Substitutions in a minibinder against a Bacteroides SiaC family protein

The target was a SiaC family regulatory phosphoprotein domain-containing protein from unclassified Bacteroides.

Target sequence: MEILQIPEKNHTPRILLDPGAGIFEFEGISLPEDLFAFYMPVLEWLDAYLAAIRKVENQFSFPAPKVSFKMTYYNSGSVRMLIFILQKLRMIADIQTDTVIDWYYEEEDLHILENGKDLAELTGVTFQFKVLKD

Starting binder sequence: NPEFSLENLSEDQQRKLFEGELEFGSPEFQEFLKALGKKVKEGNQELIEEALAYFDSELLEEILEYFKGSPEEFIKLLEKKIKIMKRIEESLQ

In silico complex, binder last:
Amino acid sequence: MEILQIPEKNHTPRILLDPGAGIFEFEGISLPEDLFAFYMPVLEWLDAYLAAIRKVENQFSFPAPKVSFKMTYYNSGSVRMLIFILQKLRMIADIQTDTVIDWYYEEEDLHILENGKDLAELTGVTFQFKVLKD
Amino acid sequence: NPEFSLENLSEDQQRKLFEGELEFGSPEFQEFLKALGKKVKEGNQELIEEALAYFDSELLEEILEYFKGSPEEFIKLLEKKIKIMKRIEESLQ
Repeated sequence: MEILQIPEKNHTPRILLDPGAGIFEFEGISLPEDLFAFYMPVLEWLDAYLAAIRKVENQFSFPAPKVSFKMTYYNSGSVRMLIFILQKLRMIADIQTDTVIDWYYEEEDLHILENGKDLAELTGVTFQFKVLKD
Repeated sequence: NPEFSLENLSEDQQRKLFEGELEFGSPEFQEFLKALGKKVKEGNQELIEEALAYFDSELLEEILEYFKGSPEEFIKLLEKKIKIMKRIEESLQ
């Protein structure tokens, strides 16, 4: 599987999906003008990854990913896409049981922490909650 | 327009549901959830459409399989998840 890399822009997050390194990163602000055009490649990539790890011949091809969410601001449309992403990550974690998913928040933005707790309840993911230190 | 309910689904739609062949966002899956919503919670079309927008077909198929033969329990689960989602959306205002 190839690496998916989307650079950060003014109103869209940086996204890195590196299956060989086992590093999945979602960082920044999510206010895309075209929600589906931005997120569909991410969802399609995750579906392909999930299909790949379900095959017995691929059992050791990919390390369990270390996933991080460092989202600082997002609208309701982006939350809907995050729910779909988290649902796929839950399925990945069910197969690759060493998967770690970090949800970062700033101490002054406790609503981001509470969003993470609600998203975990909604999707069934287990987050490690971490404070952003910058 | 005819009323949608589980008893009004075609035999092909019922087979697709039980065999897990319905896809999130498909017209057939939307019609199934509309029928459930109408049967359990009158006029709750908006809630069912919101559920379809927040959950992909694989998760919804897993939930339907768990609650096979109990559409009321499935609708209660959807209502719970939608309530959580609305709490998140309100926090973004």

All structures and changes in binding described here were computed, not measured.

1. Predicted affinity decreased following the substitution of L to Y at position 92. In the starting design, L92 of binder helix 5 had rested against target Y74, N75 and S76. The tyrosine mutant could not be placed reliably on the target, so its contacts offered no explanation. The starting design remained the parent sequence.

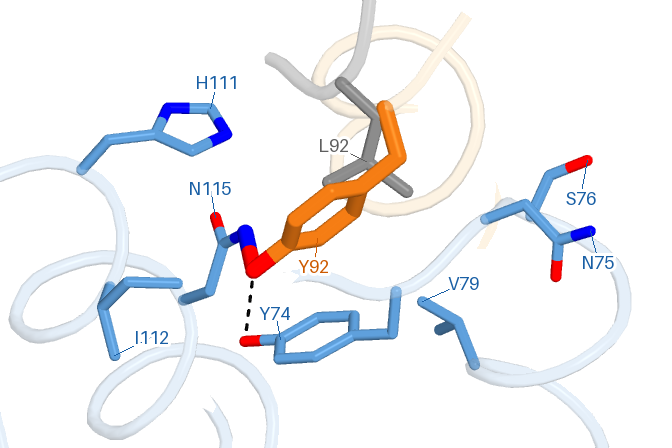
L to Y at binder position 92 (old side chain gray, new orange), with target residues in blue, including Y74, N75 and S76. Throughout, dashed lines are the polar contacts of just the one model drawn; the text counts only contacts that most of the models share.

2. Carrying I to L at position 88, the binder was predicted to bind no differently from the parent sequence. This helix 5 residue kept target V79 and L119 and traded D118 for N115, while the pose shifted and binder L92 left target N75. The two similarly hydrophobic isomers apparently served equally well, and isoleucine was retained.

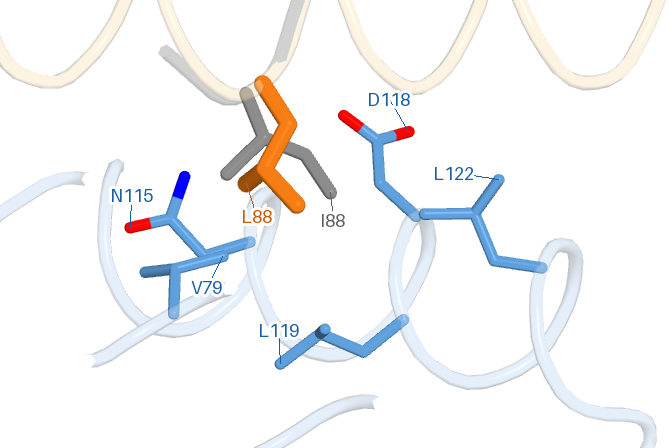
I to L at binder position 88, with target V79, N115, D118 and L119.

3. For the mutant with D to S at position 56, modelled binding was far stronger than that of the parent sequence. The aspartate, in a binder loop, had lain against target F84, whereas serine made no lasting contact. The pose shifted: binder Q14 and R15 in helix 1 reached target F36, and R15 formed a salt bridge with target D34, although binder L92 lost target N75. Removing a charge from beside an aromatic surface may have allowed this better seating. The mutant became the parent sequence.

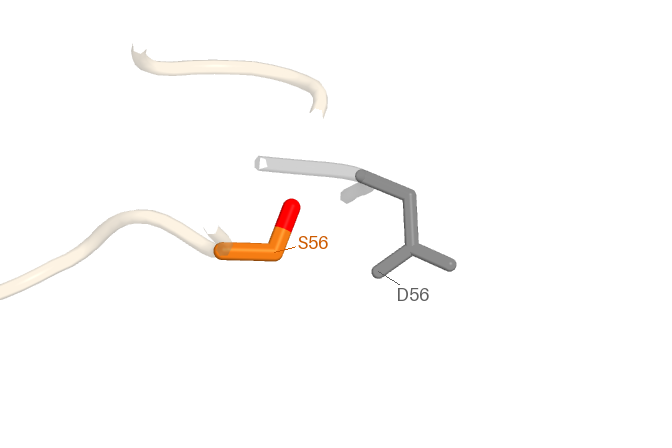
D to S at binder position 56, with the earlier binder superposed on the mutant's pose and no target residue near enough to draw.

4. Following E to R at position 11, predicted affinity increased greatly. This helix 1 residue still touched target F36 and added a salt bridge to target E44. Binder F18 moved from target F36 and M40 toward L35 and R80, and binder L92 lost target V79. The gain may have come from removing a negative charge near E44 as much as from the new bridge. The substitution was carried forward.

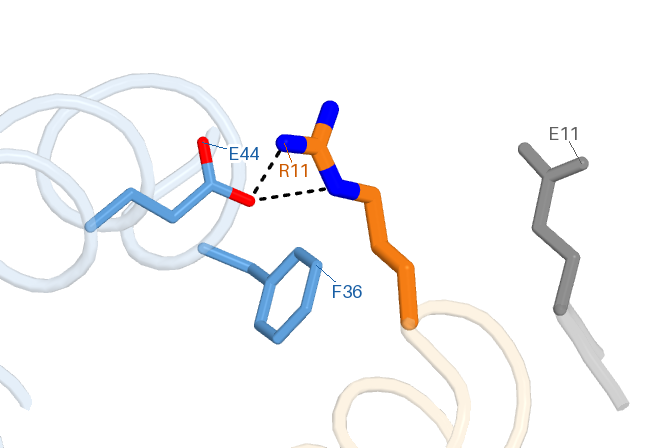
E to R at binder position 11, with target F36 and E44 and the earlier binder superposed on the mutant's pose.

5. With E to L at position 50, K to N at position 80 and L to T at position 92, the binder was expected to bind far more weakly than the parent sequence. In helix 3, E50 had grazed target F84, Q87 and M91, and leucine grazed only Q87. In helix 5, the shorter, neutral N80 nearly lost touch with target E121, and T92 exchanged target N75 for V79. The backbone hydrogen bond from binder F18 to target R80 and the salt bridge from binder R87 to target E121 also disappeared. No single substitution could be blamed, and none was kept.

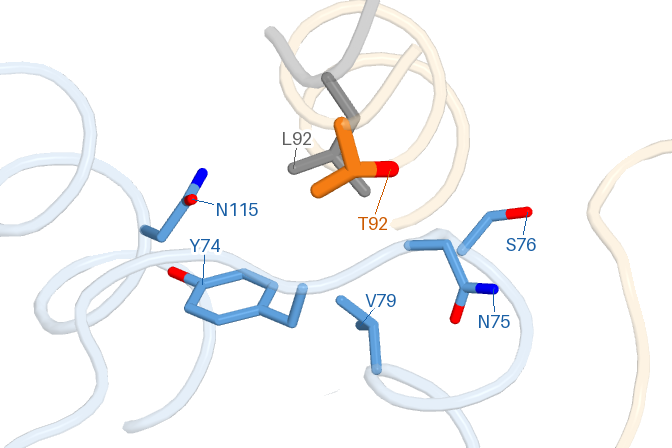
L to T at binder position 92, with target Y74, N75, S76 and V79.

6. The next mutant combined E to D at position 49, E to R at position 50 and L to W at position 92, and its computed binding was far weaker than that of the parent sequence. In helix 3, the backbone hydrogen bond to target Q87 passed from position 49 to R50, which also paired with target D94, while D49 only brushed target R90. W92 kept the leucine's partners and added target V79. Elsewhere, binder E46 approached the like-charged target D94, and binder A53 and K81 left target F84 and L122, respectively. These costs may have outweighed the new contacts, and the set was discarded.

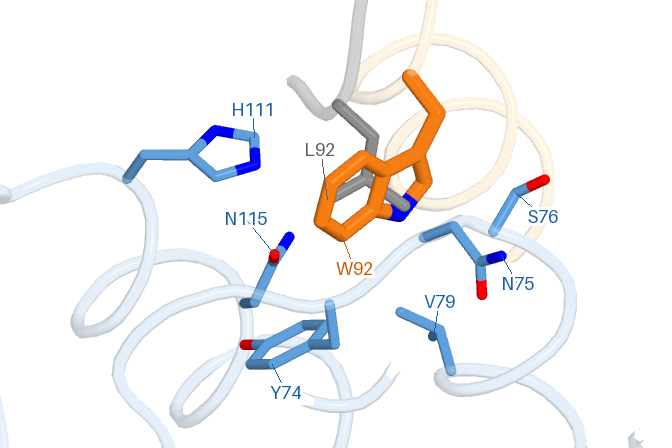
L to W at binder position 92, with target Y74, N75, S76 and V79.

7. Predicted affinity fell sharply after the substitution of K to W at position 81. The helix 5 lysine had lain against target L122. Although tryptophan could in principle suit such a hydrophobic neighbor, no dependable pose emerged, and the loss went unexplained. The parent sequence was unchanged.

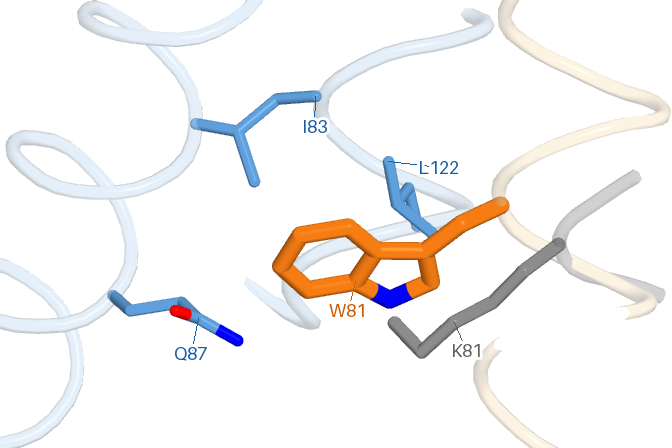
K to W at binder position 81, with target I83, Q87 and L122.

8. Carrying L to R at position 59, the binder was predicted to bind more strongly than the parent sequence. Neither side chain at this helix 4 position held a steady contact with the target in the current pose, and the only addition was binder M85 against target R80. The contacts did not readily explain the gain, which may have been indirect. This mutant became the parent sequence.

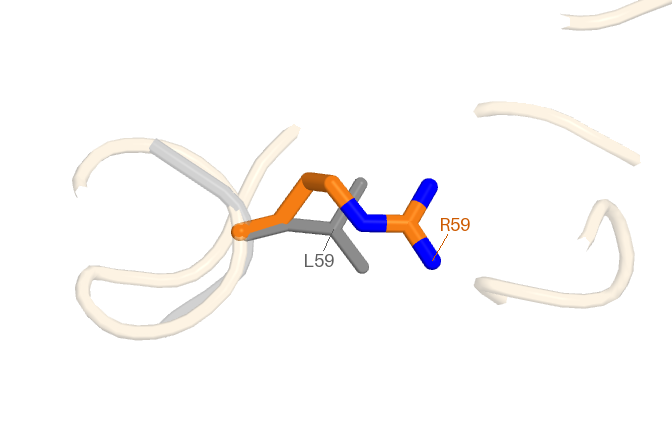
L to R at binder position 59, with no target residue near enough to draw.

9. With E to Q at position 50, modelled binding was on par with that of the parent sequence. Glutamine lightly touched target F84, Q87 and M91, as glutamate had, but no longer K88, and binder E46 gained a salt bridge to target R90. The charge at this peripheral position seemed to matter little, and glutamate was retained.

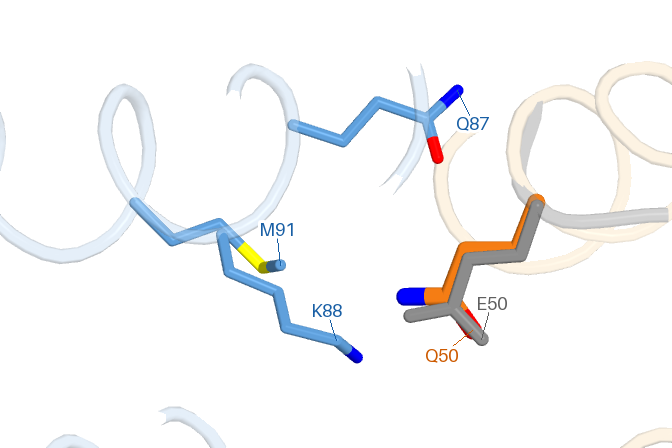
E to Q at binder position 50, with target Q87, K88 and M91.

10. Following Q to Y at position 14, predicted affinity decreased markedly. Glutamine in helix 1 had lain on target F36, whereas tyrosine lay on target F84. Binder L92 gained target V79, but binder F18 lost its backbone hydrogen bond to target R80. The bulky ring may have unsettled helix 1, and it was not kept.

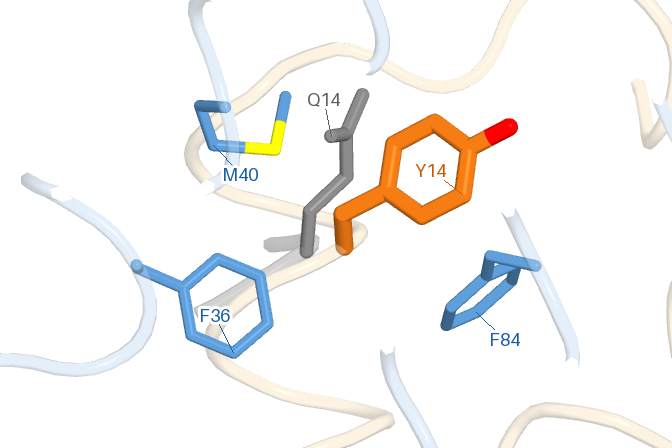
Q to Y at binder position 14, with target F36, M40 and F84.

11. Carrying Q to K at position 14, K to E at position 41 and K to W at position 81, the binder was expected to bind more strongly than the parent sequence. The flexible K14 stayed on target F36, and position 41, in helix 2, had no stable contact before or after. W81 gave up the lysine's hydrogen bond to the backbone of target L122 but covered both L122 and I83, a hydrophobic patch suited to its ring. Binder R11 reached target M40, binder A53 reached target I83, and binder K80 hydrogen-bonded to the backbone of target E121, which lost its salt bridge with binder R87. Since W81 alone had been strongly unfavorable in an earlier parent (mutant 7), its effect seemed to depend on context, and no one substitution could be credited. All three were carried forward.

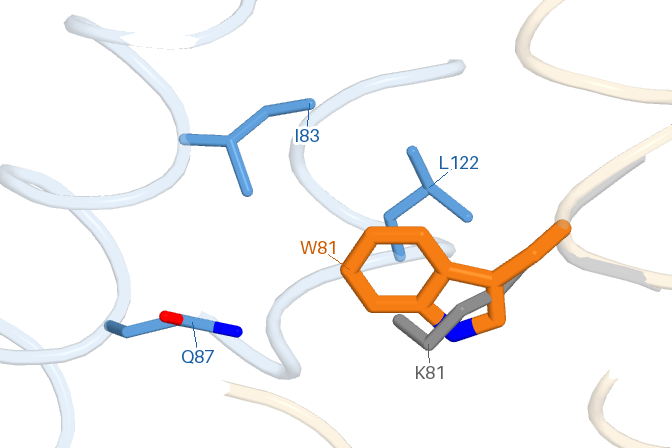
K to W at binder position 81, with target I83, Q87 and L122.

12. For the mutant with R to P at position 11, computed binding matched that of the parent sequence. Proline gave up target M40 and the salt bridge to E44 and only skimmed F36, from which binder F18 withdrew. This suggested that the gain in mutant 4 owed more to losing glutamate than to acquiring the bridge. Arginine was retained.

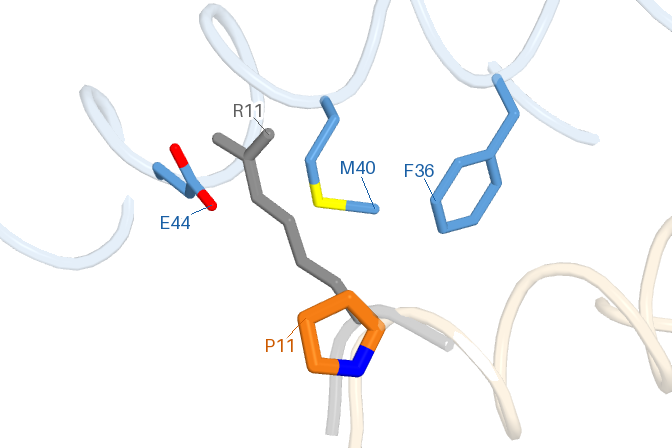
R to P at binder position 11, with target F36, M40 and E44.

13. Predicted affinity was maintained following E to N at position 49. This helix 3 residue bonded to target Q87 through its backbone, which a shorter, neutral side chain left intact. The parent sequence was kept.

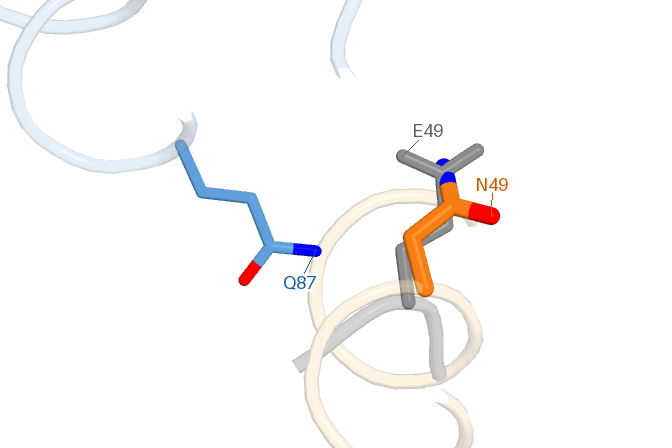
E to N at binder position 49, with target Q87.

14. With E to R at position 49, the binder was expected to bind much as the parent sequence did. The backbone bond to target Q87 survived the charge reversal, and binder K80 lost its hydrogen bond to target E121 at no evident cost. The substitution was not adopted.

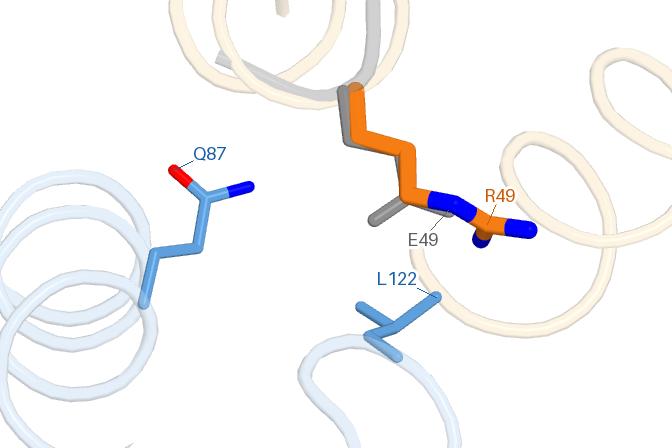
E to R at binder position 49, with target Q87 and L122.

15. Modelled binding of the mutant with Y to F at position 54 was on par with that of the parent sequence. Both helix 3 residues lay against target F84 and hydrogen-bonded to target R80 through their backbone. The hydroxyl therefore appeared dispensable, though tyrosine stayed.

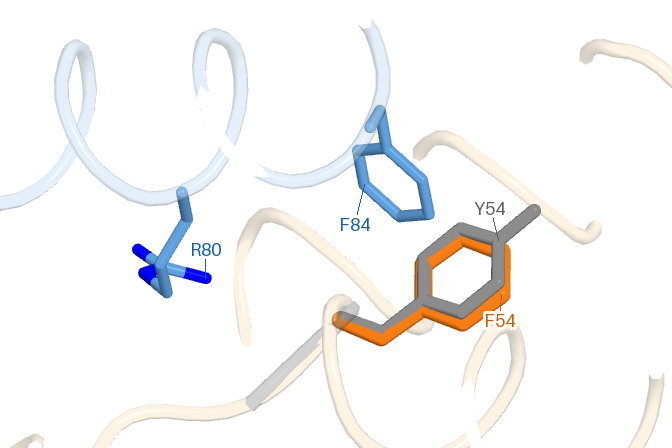
Y to F at binder position 54, with target R80 and F84.

16. Following R to I at position 15, predicted affinity decreased. Isoleucine preserved the helix 1 contact with target F36 but could not form arginine's salt bridge to target D34. The bridge from binder R11 to target E44 also broke. Binder R87 regained target E121 and binder E19 moved away from the like-charged D34, but these changes apparently did not offset the lost charge pairing. Arginine was retained.

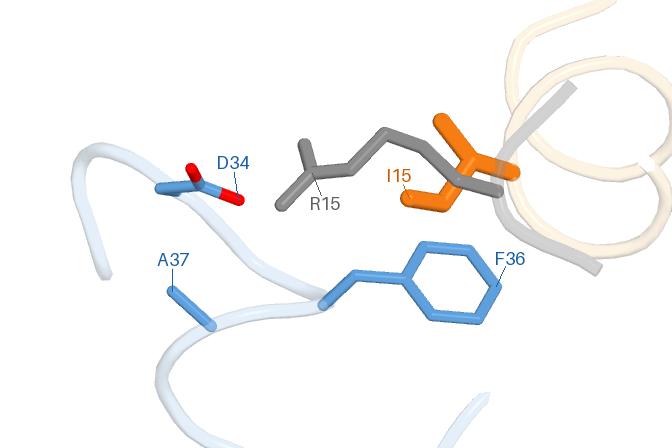
R to I at binder position 15, with target D34, F36 and A37.

17. Carrying E to L at position 49, the binder was predicted to be no different in strength from the parent sequence. The backbone bond to target Q87 persisted with a hydrophobic side chain, and binder K80 again lost its hydrogen bond to target E121. The parent sequence was unchanged.

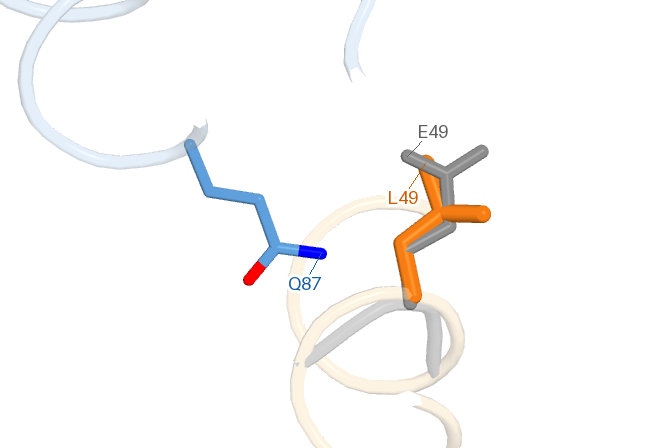
E to L at binder position 49, with target Q87.

18. For the mutant with E to D at position 46, computed binding was comparable to that of the parent sequence. The shorter acid in helix 3 still paired with target R90 and touched M91, so either length seemed adequate. Binder F18 left target F36 and binder K80 left target E121. Glutamate was kept.

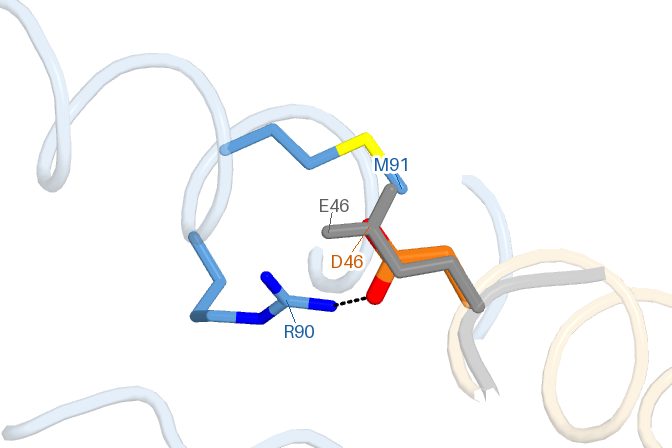
E to D at binder position 46, with target R90 and M91.

19. Predicted affinity dropped steeply following K to Q at position 80. The helix 5 lysine had lain against target E121 and bonded to its backbone, and the mutant gave no trustworthy pose. Those contacts had lapsed harmlessly in mutant 18, so they did not account for the result. Positive charge near this acidic part of the target may have mattered, consistent with mutant 5. Lysine was retained.

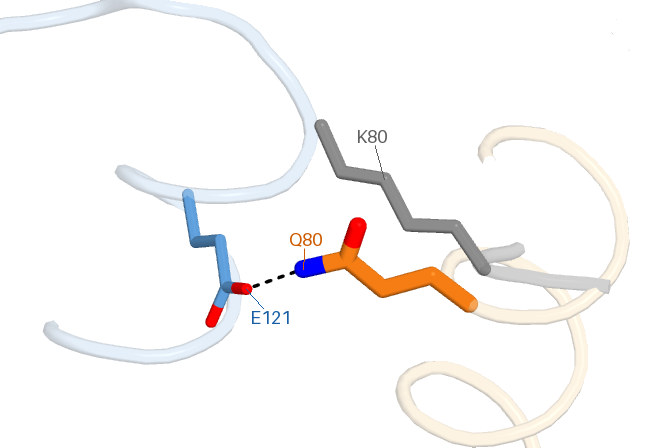
K to Q at binder position 80, with target E121.

The best design was mutant 11, which had a confidently modelled interface and was predicted to bind far more strongly than the starting design. It carried E to R at position 11, Q to K at position 14, K to E at position 41, D to S at position 56, L to R at position 59 and K to W at position 81.

Final binder sequence: NPEFSLENLSRDQKRKLFEGELEFGSPEFQEFLKALGKKVEEGNQELIEEALAYFSSERLEEILEYFKGSPEEFIKLLEKWIKIMKRIEESLQ

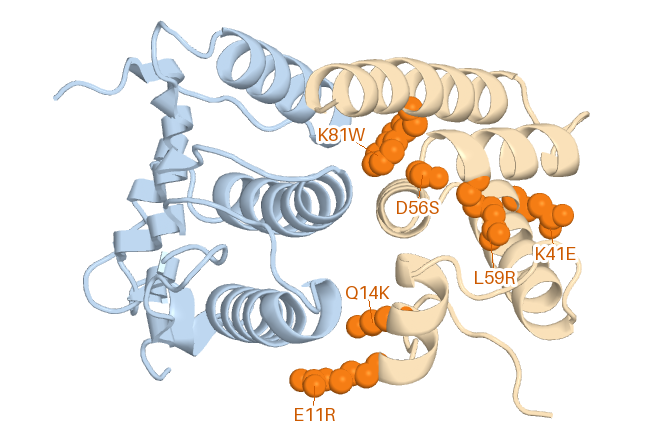
The final complex, with the target pale blue, the binder pale orange and side chains that differ from the start as orange spheres.

Overall, the predictions favored a hydrophobic center bordered by complementary charges. In binder helix 1, F18 lay among target L35, F36, G77, R80, M81 and F84. Arginine at position 15 suited target D34, and a flexible glutamine or lysine at position 14 suited target F36. In helix 3, A53 and either aromatic residue tried at position 54 covered target F84, and either acid at position 46 paired with target R90. Position 49 acted through its backbone and tolerated varied single substitutions.

In helix 5, hydrophobic residues at positions 81, 84, 85 and 88 covered target V79, I83 and L122, although W81 was favored only alongside other substitutions. Binder K80 and R87 faced the acidic target E121 and D118, binder S91 bonded to target N115, and no mutant replacing L92 improved on leucine beside target Y74 to S76. The predictions argued against acidic residues at binder positions 11 and 56, tyrosine at positions 14 and 92, and loss of the basic side chains at positions 15 and 80.